A protein surface crowded with lysines and arginines poses a chemical problem: its charged groups are already well served by water, and a binder must repay the cost of displacing that water. The site considered here, on the Phage-Barnase-EndoU-ColicinE5/D-RelE like nuclease 4 domain-containing protein from Eubacteriales, is such a surface. All structures and effects on binding are a prediction model's presumably reasonable guesses, not measurements.

Target sequence: MENGVMKINKSSNLSVMSMSDITLKCLQEFYSKELMNSTYVYEYEYLDNLVNNIPPKIHLDFYEANMCHLLGIQHIVDNLYNKNTYTGELGYNKIKNNEMSIEILKSISKTKFKSQKDRFKFFKCIKDIIEEPDLILYNSNNNNSKIKSKYIMYKLIGNNYVHLGIDLEDNSDKQENSNNIDKCFPRTFLIEKNMKKKFIDNQTKLKVKKTDLIPK

The starting design is a 92-residue helical minibinder: LSPEEAEEIEDLLDELMVYLFLVREIANGNDLDSYFGDDDDSEEQLLEDSQFTNYSDEQIEEVFDFLLEHLTDPEDRQDAREARREFREQRQ

Computed backbone of the complex, before any changes:
Amino acid sequence: MENGVMKINKSSNLSVMSMSDITLKCLQEFYSKELMNSTYVYEYEYLDNLVNNIPPKIHLDFYEANMCHLLGIQHIVDNLYNKNTYTGELGYNKIKNNEMSIEILKSISKTKFKSQKDRFKFFKCIKDIIEEPDLILYNSNNNNSKIKSKYIMYKLIGNNYVHLGIDLEDNSDKQENSNNIDKCFPRTFLIEKNMKKKFIDNQTKLKVKKTDLIPK
Amino acid sequence: LSPEEAEEIEDLLDELMVYLFLVREIANGNDLDSYFGDDDDSEEQLLEDSQFTNYSDEQIEEVFDFLLEHLTDPEDRQDAREARREFREQRQ
Repeated sequence: MENGVMKINKSSNLSVMSMSDITLKCLQEFYSKELMNSTYVYEYEYLDNLVNNIPPKIHLDFYEANMCHLLGIQHIVDNLYNKNTYTGELGYNKIKNNEMSIEILKSISKTKFKSQKDRFKFFKCIKDIIEEPDLILYNSNNNNSKIKSKYIMYKLIGNNYVHLGIDLEDNSDKQENSNNIDKCFPRTFLIEKNMKKKFIDNQTKLKVKKTDLIPK
Repeated sequence: LSPEEAEEIEDLLDELMVYLFLVREIANGNDLDSYFGDDDDSEEQLLEDSQFTNYSDEQIEEVFDFLLEHLTDPEDRQDAREARREFREQRQ
């Protein structure tokens, strides 16, 4: 007979890390070596044949400036006068040079760090997502969300939907439009727990036909 | 407890602390948008995803009882006690 105490649940996905195994430096080395080293190219089609347009190819690149935002560091440091030194390329370089650590982030705000903790634990799952993504054409109006991305790439990992929102680079369309290419960067990274599907329900699902990798 | 079970208990504490923080900010009339400042609804997502959203006050107290029974790290235990105190203050 259960005595009314909550049961302990376990996670077993190998790319999901325990916090005791994580350093920001190790995540930066992963980011540099496994994500920044290539352009990821996707060809897709609409599942619904009512759309006549030839879809663009997606070219996804990871930049130094993206890493801290994907970890949610901007939320942890948002009260600091000098918060800009913890984000973007400056934040990336702080991590690379061992000038930022999880201990420092906790000292800035323990609660806000805890609120972003899943992004650290799931960060390496980004590689799993980009190698074999489920893909949607994202419309934030369908779920009343502030997330701004043209596409969401996602996977179910354990009981959690793990999402990488990607969006068009500001200057991507001038040369790439002649080739029908969406040049994208990773804009957001988030985890929905307990089988919740807010960001994938009522969205346009796309069928990924081909995934290629162009070494840099 | 195994290291994996201990981490799950620490994660439960963390999730509860974040949930109660967000509920308090909303109850105090604070605008959660001031915490985002960009195109990310991370904290709103955490509130909506929380397993605690439908818990009664009595169920929240049971979670604190469970946490204080199983947490061993003194800092985590102190965090749980402080969060419990703040929860009770908000109920008044």

Each round is compared with the parent sequence, the best design up to that point. Swapped residues belong to the binder, and the residues they touch belong to the target.

## Round 1: Glu7 and Asp49

Tryptophan goes in place of Glu7, which hydrogen-bonds to Ser18 and the Met19 backbone and forms a salt bridge with Lys121. Arginine replaces Asp49, which bonds to the Lys193 backbone beside the like-charged Glu192. With these swaps applied, predicted binding is reduced. The binder shifts, Trp7 merely rests on Ser18, and Arg49 bonds through its backbone to Lys196 without pairing with Glu192. Added bulk at either position may be responsible.

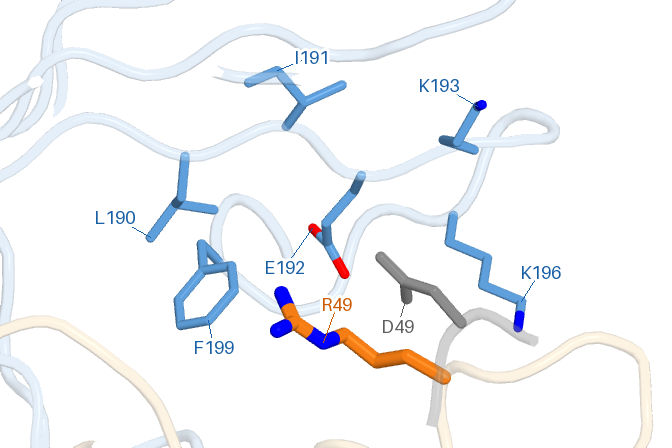
Arginine in place of Asp49 near target Glu192, Lys193 and Lys196, with the old side chain gray, the new one orange and target residues blue. The close-ups each come from a single predicted structure, whose polar contacts are dashed; the text goes by what most predictions agree on, which may be fewer bonds.

## Round 2: Asp14 and Gln45

Leucine stands in place of Asp14, which bridges Lys114 and Lys117 from the first helix. Glutamate replaces Gln45, which lies against Glu192 and Phe199. The mutant is predicted to be strongly affinity-reducing. No reliable complex emerges, so lost charge pairing at 14 and repulsion from target Glu192 both remain possible causes.

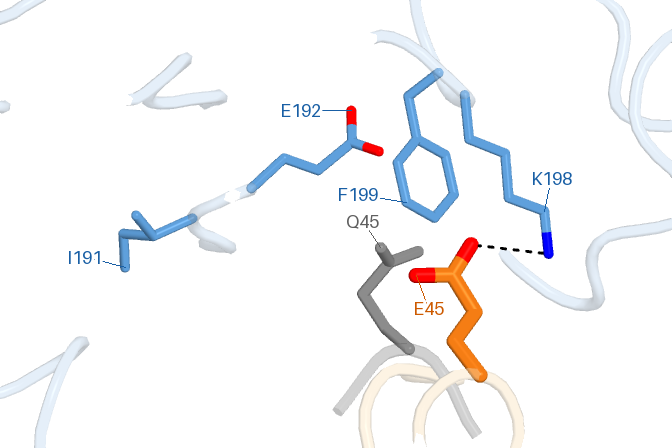
Glutamate in place of Gln45, with target Glu192, Lys198 and Phe199.

## Round 3: Phe21 and Leu46

This round puts leucine in place of Phe21, which contacts Thr111, and glutamine in place of Leu46, which contacts Ser115. There is reason to expect weaker binding. Both contacts survive, and Gln46 adds a hydrogen bond to the Ser115 backbone. That bond may not repay the loss of nonpolar surface against this target helix.

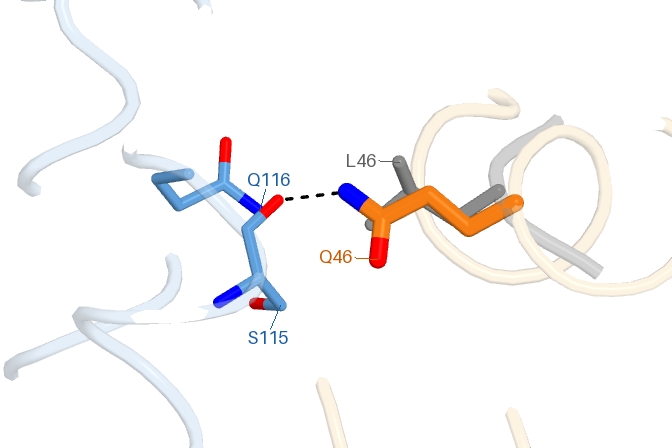
Glutamine in place of Leu46, with target Ser115 and Gln116.

## Round 4: Glu7 and Glu43

Alanine goes in place of Glu7, the partner of Ser18, Met19 and Lys121, and glutamine in place of Glu43, which has no lasting contact. Predicted affinity stands level with that of the parent sequence. Neither new residue engages the target, so the bonds of Glu7 appear dispensable here.

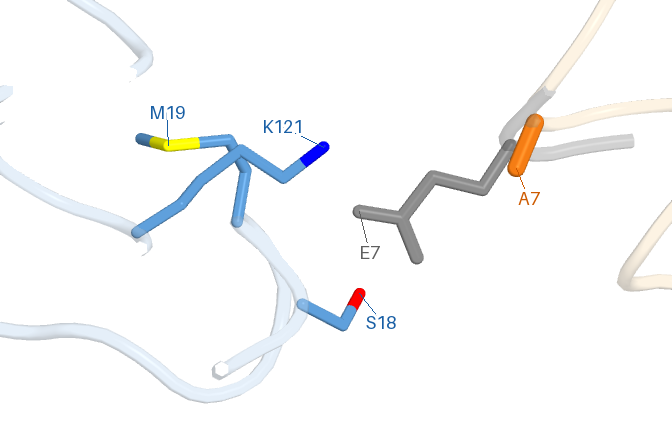
Alanine in place of Glu7, with target Ser18, Met19 and Lys121.

## Round 5: Glu8 and Ser42

Consider glutamine in place of Glu8, which lies along Ile8, Asn9 and Lys10, and arginine in place of Ser42, which touches His75 and hydrogen-bonds to Gln116. Modelled affinity is neither raised nor lowered. Gln8 bonds to the Asn9 backbone. Arg42 bonds to the Ser115 backbone and pairs with Asp118, but nearby Arg119 may cancel the gain through repulsion.

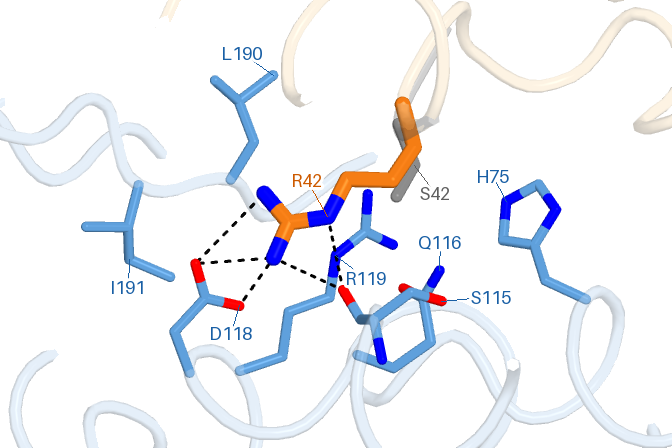
Arginine in place of Ser42, with target Ser115, Asp118 and Arg119.

## Round 6: Asp14 and Leu46

Tryptophan goes in place of Asp14, between Lys114 and Lys117, and serine in place of Leu46, beside Ser115. The variant is predicted to be a far poorer binder than the parent sequence. Its placement is too uncertain for contacts to be read. Both swaps plausibly loosen the hold on the same target helix.

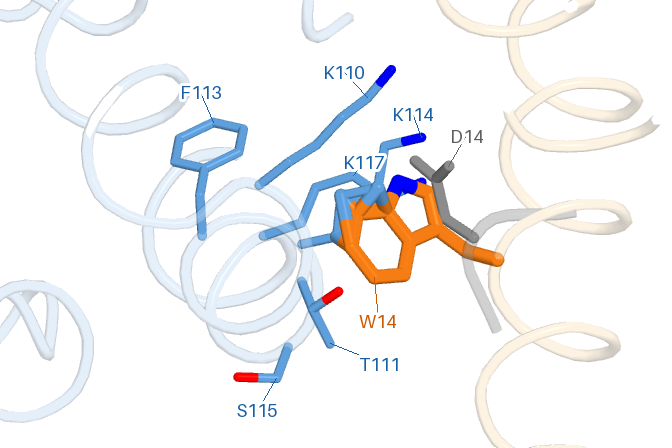
Tryptophan in place of Asp14, with target Lys114 and Lys117.

## Round 7: Glu8 and Ser42

Isoleucine stands in place of Glu8, next to target residues 8 to 10, and aspartate in place of Ser42, next to His75 and Gln116. Predicted binding is maintained. Ile8 loses touch with the target, while Asp42 takes over a hydrogen bond to Ser145 from binder Asp41. Position 42 seems able to find a partner with either charge.

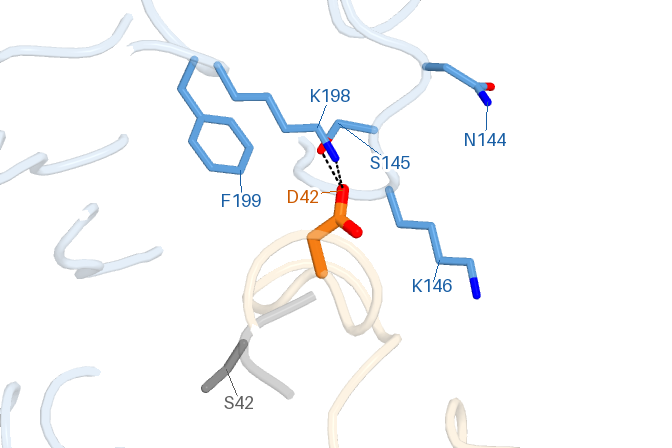
Aspartate in place of Ser42 near target Ser145 and Lys146, with the old binder overlaid on the new pose.

## Round 8: Glu5 and Asp14

Leucine goes in place of Glu5, which only grazes Lys10, and glutamate in place of Asp14, the partner of Lys114 and Lys117. The mutant is classed as strongly affinity-reducing in the prediction. Again no dependable complex forms. Glutamate keeps the charge but adds a methylene, which suggests that reach matters at 14, although Leu5 may contribute.

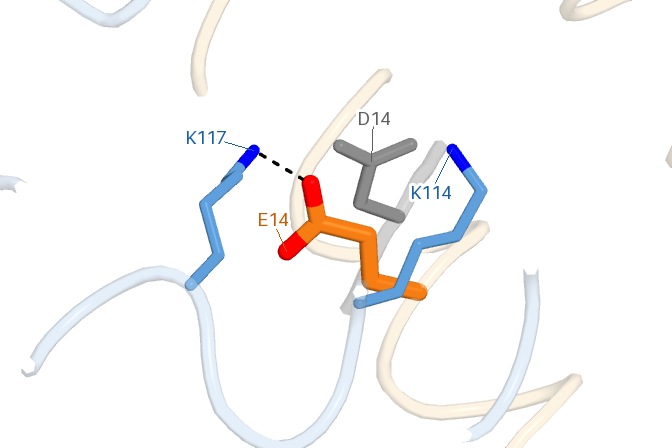
Glutamate in place of Asp14, with target Lys114 and Lys117.

## Round 9: Glu5 and Tyr55

This round has methionine in place of Glu5 and serine in place of Tyr55, residues that only brush Lys10 and Met6, respectively. There is reason to expect binding neither stronger nor weaker. Neither replacement holds a contact. Since position 5 accepts a nonpolar residue here, the swap at 14 becomes the likelier cause in round 8.

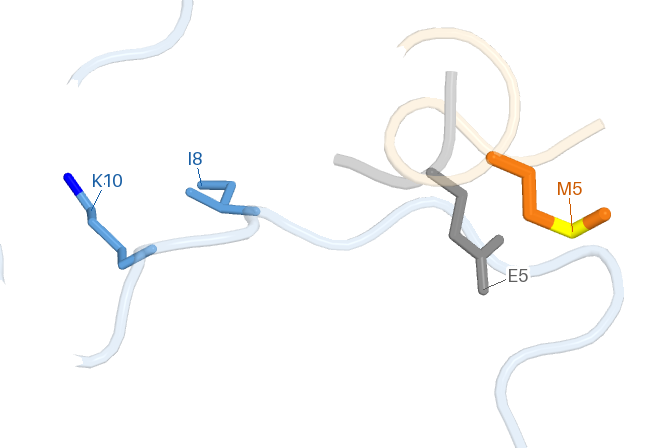
Methionine in place of Glu5, with target Ile8 and Lys10.

## Round 10: Glu8 and Gln45

Glutamine goes in place of Glu8, beside target residues 8 to 10, and asparagine in place of Gln45, beside Glu192 and Phe199. Computed affinity stands level with that of the parent sequence. Gln8 disengages, while Asn45 stays on Phe199 and hydrogen-bonds to Lys198. Binder Asp40 moves from target His75 and Arg119 to Lys148 and Arg187, apparently an even trade.

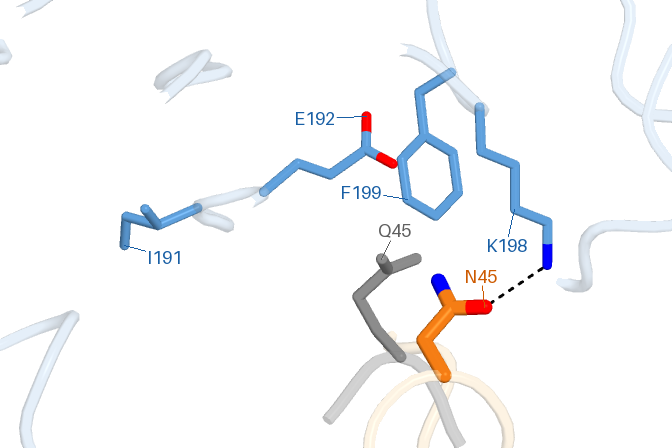
Asparagine in place of Gln45, with target Glu192, Lys198 and Phe199.

## Round 11: Val18 and Asp40

Consider histidine in place of Val18, which sits against Lys114 and Ser115, and tyrosine in place of Asp40, which bonds to His75 and pairs with Arg119. Predicted affinity is sharply lowered. His18 hydrogen-bonds to Ser115 but leaves Lys114, and Tyr40 only skims the loop around Lys146. Binder Asp39 takes over target His75 and Arg119, which seemingly cannot offset the missing acid, the disturbed helix contact, or both.

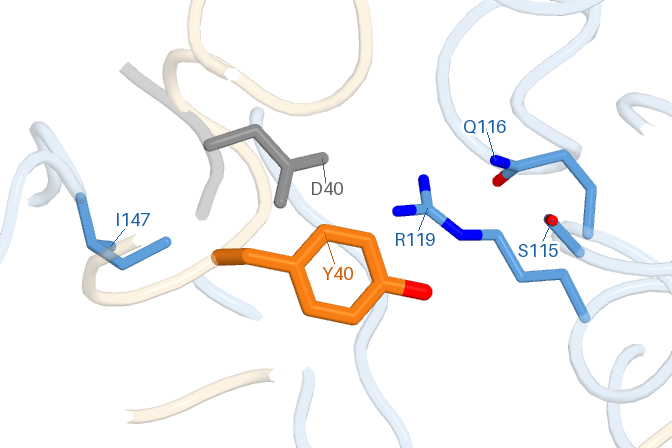
Tyrosine in place of Asp40 with target Gln116, Arg119 and Ile147, the old binder overlaid on the new pose.

## Round 12: Phe21 and Tyr55

Asparagine stands in place of Phe21, which rests on Thr111, and threonine in place of Tyr55, at the fringe of Met6. The prediction is a poorer binder than the parent sequence. Asn21 still reaches Thr111, and Thr55 has no lasting partner. Because the similar serine is tolerated at 55, losing the aromatic ring at 21 is the likelier cause.

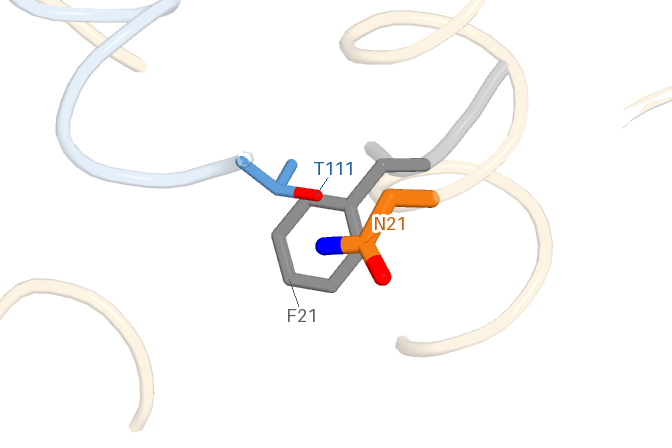
Asparagine in place of Phe21, with target Thr111.

## Round 13: Glu44 and Phe66

Asparagine goes in place of Glu44, which has no regular partner, and tryptophan in place of Phe66, which touches Ile8. With these swaps applied, predicted binding is enhanced, and both are carried into the new parent sequence. Neither new residue holds a target contact. Binder Glu43 gains a hydrogen bond to target His75 while other contacts lapse, so the interface does not readily explain the gain.

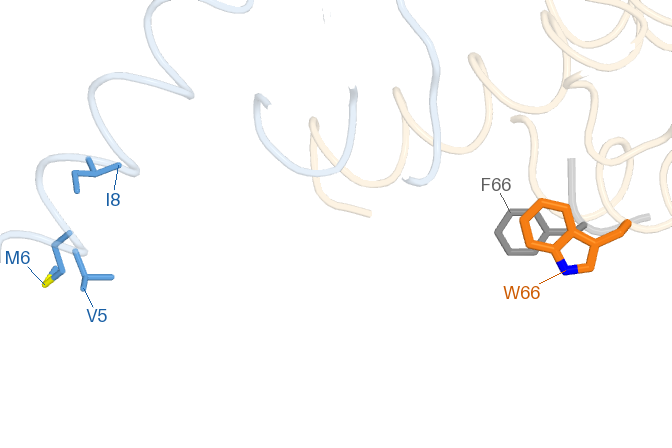
Tryptophan in place of Phe66, with target Val5, Met6 and Ile8.

## Round 14: Met17 and Asp40

Glutamine goes in place of Met17, which lies against Lys114, and serine in place of Asp40, which touches His75 and pairs with Arg119. The mutant is predicted to be affinity-reducing. Gln17 adds a hydrogen bond to Lys114, but Ser40 hardly reaches Lys146. Binder Asp39 leaves target Arg187 to cover Arg119, suggesting that the loop is now short of an acid.

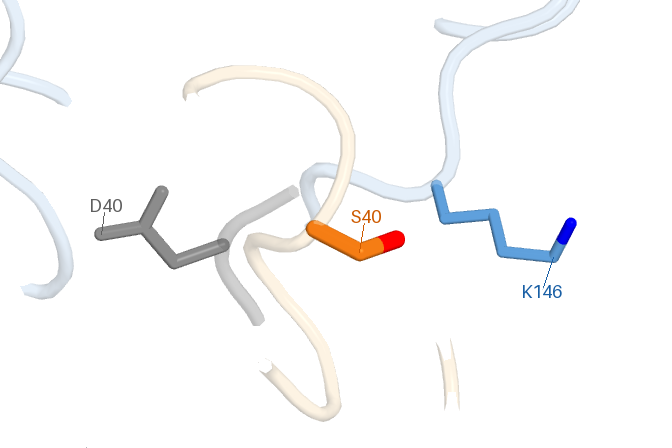
Serine in place of Asp40 near target Lys146, with the old binder overlaid on the new pose.

## Round 15: Asp11 and Phe21

This round puts glutamate in place of Asp11, which bridges Lys117 and Lys121, and serine in place of Phe21, over Thr111. Binding is expected to be weaker. Glu11 keeps Lys121 but loses Lys117 and approaches the like-charged Asp118, while Ser21 scarcely meets Thr111. A misplaced charge and lost packing could each contribute.

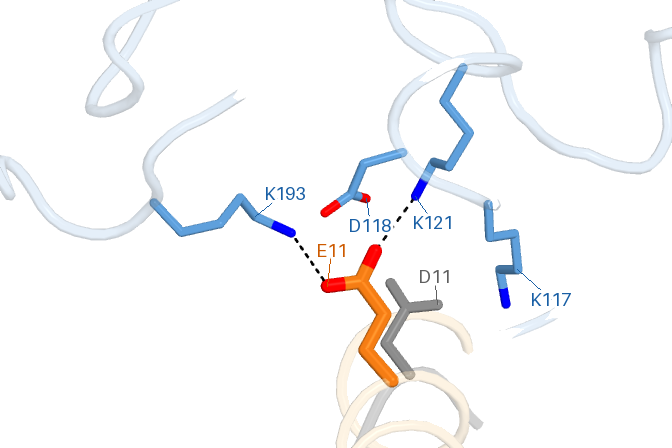
Glutamate in place of Asp11, with target Lys117, Asp118 and Lys121.

## Round 16: Tyr35 and Phe36

Asparagine stands in place of Tyr35, which now only grazes Asp78, and glutamine in place of Phe36, which rests on His75. Predicted affinity stands above that of the parent sequence, and both swaps are carried forward. Asn35 hydrogen-bonds to Asp78, Gln36 has no lasting contact, and binder Glu43 trades target His75 for a salt bridge with Lys112. Amides may suit this polar edge better than rings, though neither swap can be credited alone.

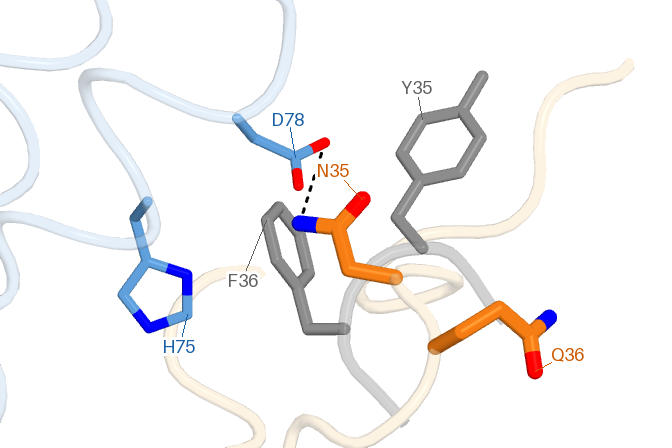
Asparagine in place of Tyr35 and glutamine in place of Phe36 near target His75 and Asp78, with the old binder overlaid on the new pose.

## Round 17: Asp33 and Asp39

Consider asparagine in place of Asp33, whose backbone bonds to Lys146, and arginine in place of Asp39, which touches Lys148 and pairs with Arg187. Modelled affinity is lowered. Asn33 keeps the backbone bond, whereas Arg39 finds no partner. Reversing a charge that faces basic residues is the probable cost.

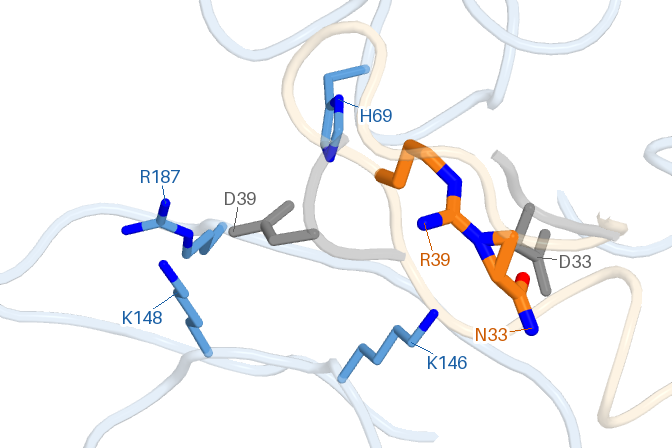
Asparagine in place of Asp33 and arginine in place of Asp39, with target Lys146, Lys148 and Arg187.

## Round 18: Glu7 and Asp33

Glutamine goes in place of Glu7, the partner of Ser18, Met19 and Lys121, and glutamate in place of Asp33, beside Lys146. The variant is predicted to be a poorer binder than the parent sequence. Both new residues make only glancing contact, and binder Asp41 loses its bonds to target Ser145 and Lys146. Since alanine is tolerated at 7 in an earlier parent, disturbance of the loop may be the larger factor.

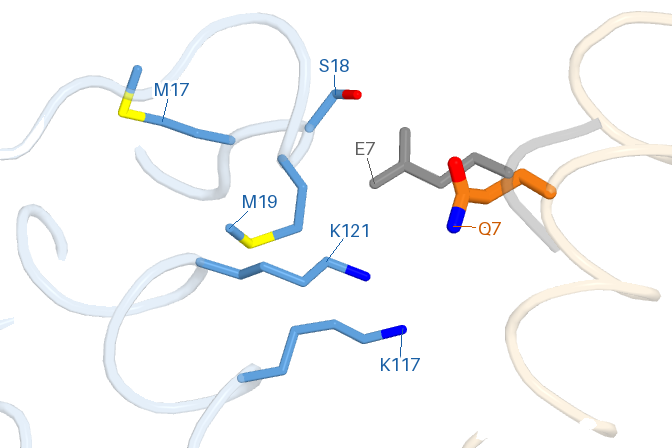
Glutamine in place of Glu7, with target Ser18, Met19 and Lys121.

## What the target asks of a binder

The best design comes from round 16 and carries Asn35, Gln36, Asn44 and Trp66. It is predicted to bind better than the starting design, with a confidently modelled interface.

Final sequence: LSPEEAEEIEDLLDELMVYLFLVREIANGNDLDSNQGDDDDSENQLLEDSQFTNYSDEQIEEVFDWLLEHLTDPEDRQDAREARREFREQRQ

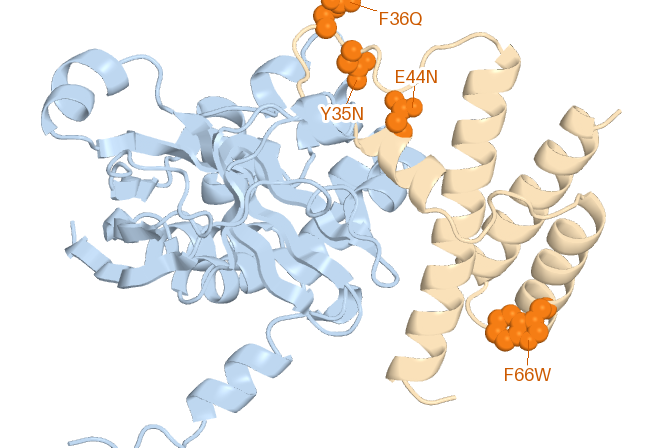
The whole final complex, with the target pale blue, the binder pale orange and side chains that differ from the start as orange spheres.

The predictions favor well-placed acids against this basic surface. On the binder's first helix, aspartate at 14 appears most important, pairing with target Lys114 and Lys117: every variant that replaces it, even with glutamate, loses a reliable complex. Aspartate also suits 11, and phenylalanine is favored at 21, against target Thr111. Val18 and Leu46 supply nonpolar contact around target Ser115 and seem worth keeping.

In the binder's loop, the predictions favor aspartates at 39 and 40 for target Arg187, Arg119 and His75, with Asp41 holding Ser145 and Lys146, and amides together at 35 and 36. Binder Glu75 and Asp79 pair with target Lys110 but go untested. Binder positions 5, 8, 42 and 55 appear permissive.

Because swaps come in pairs, these assignments are inferences. The changes that the predictions disfavor are lengthening the aspartates at 11, 14 or 33, removing the loop's acids at 39 or 40, shrinking Phe21, and giving up nonpolar packing on the target helix for an extra hydrogen bond.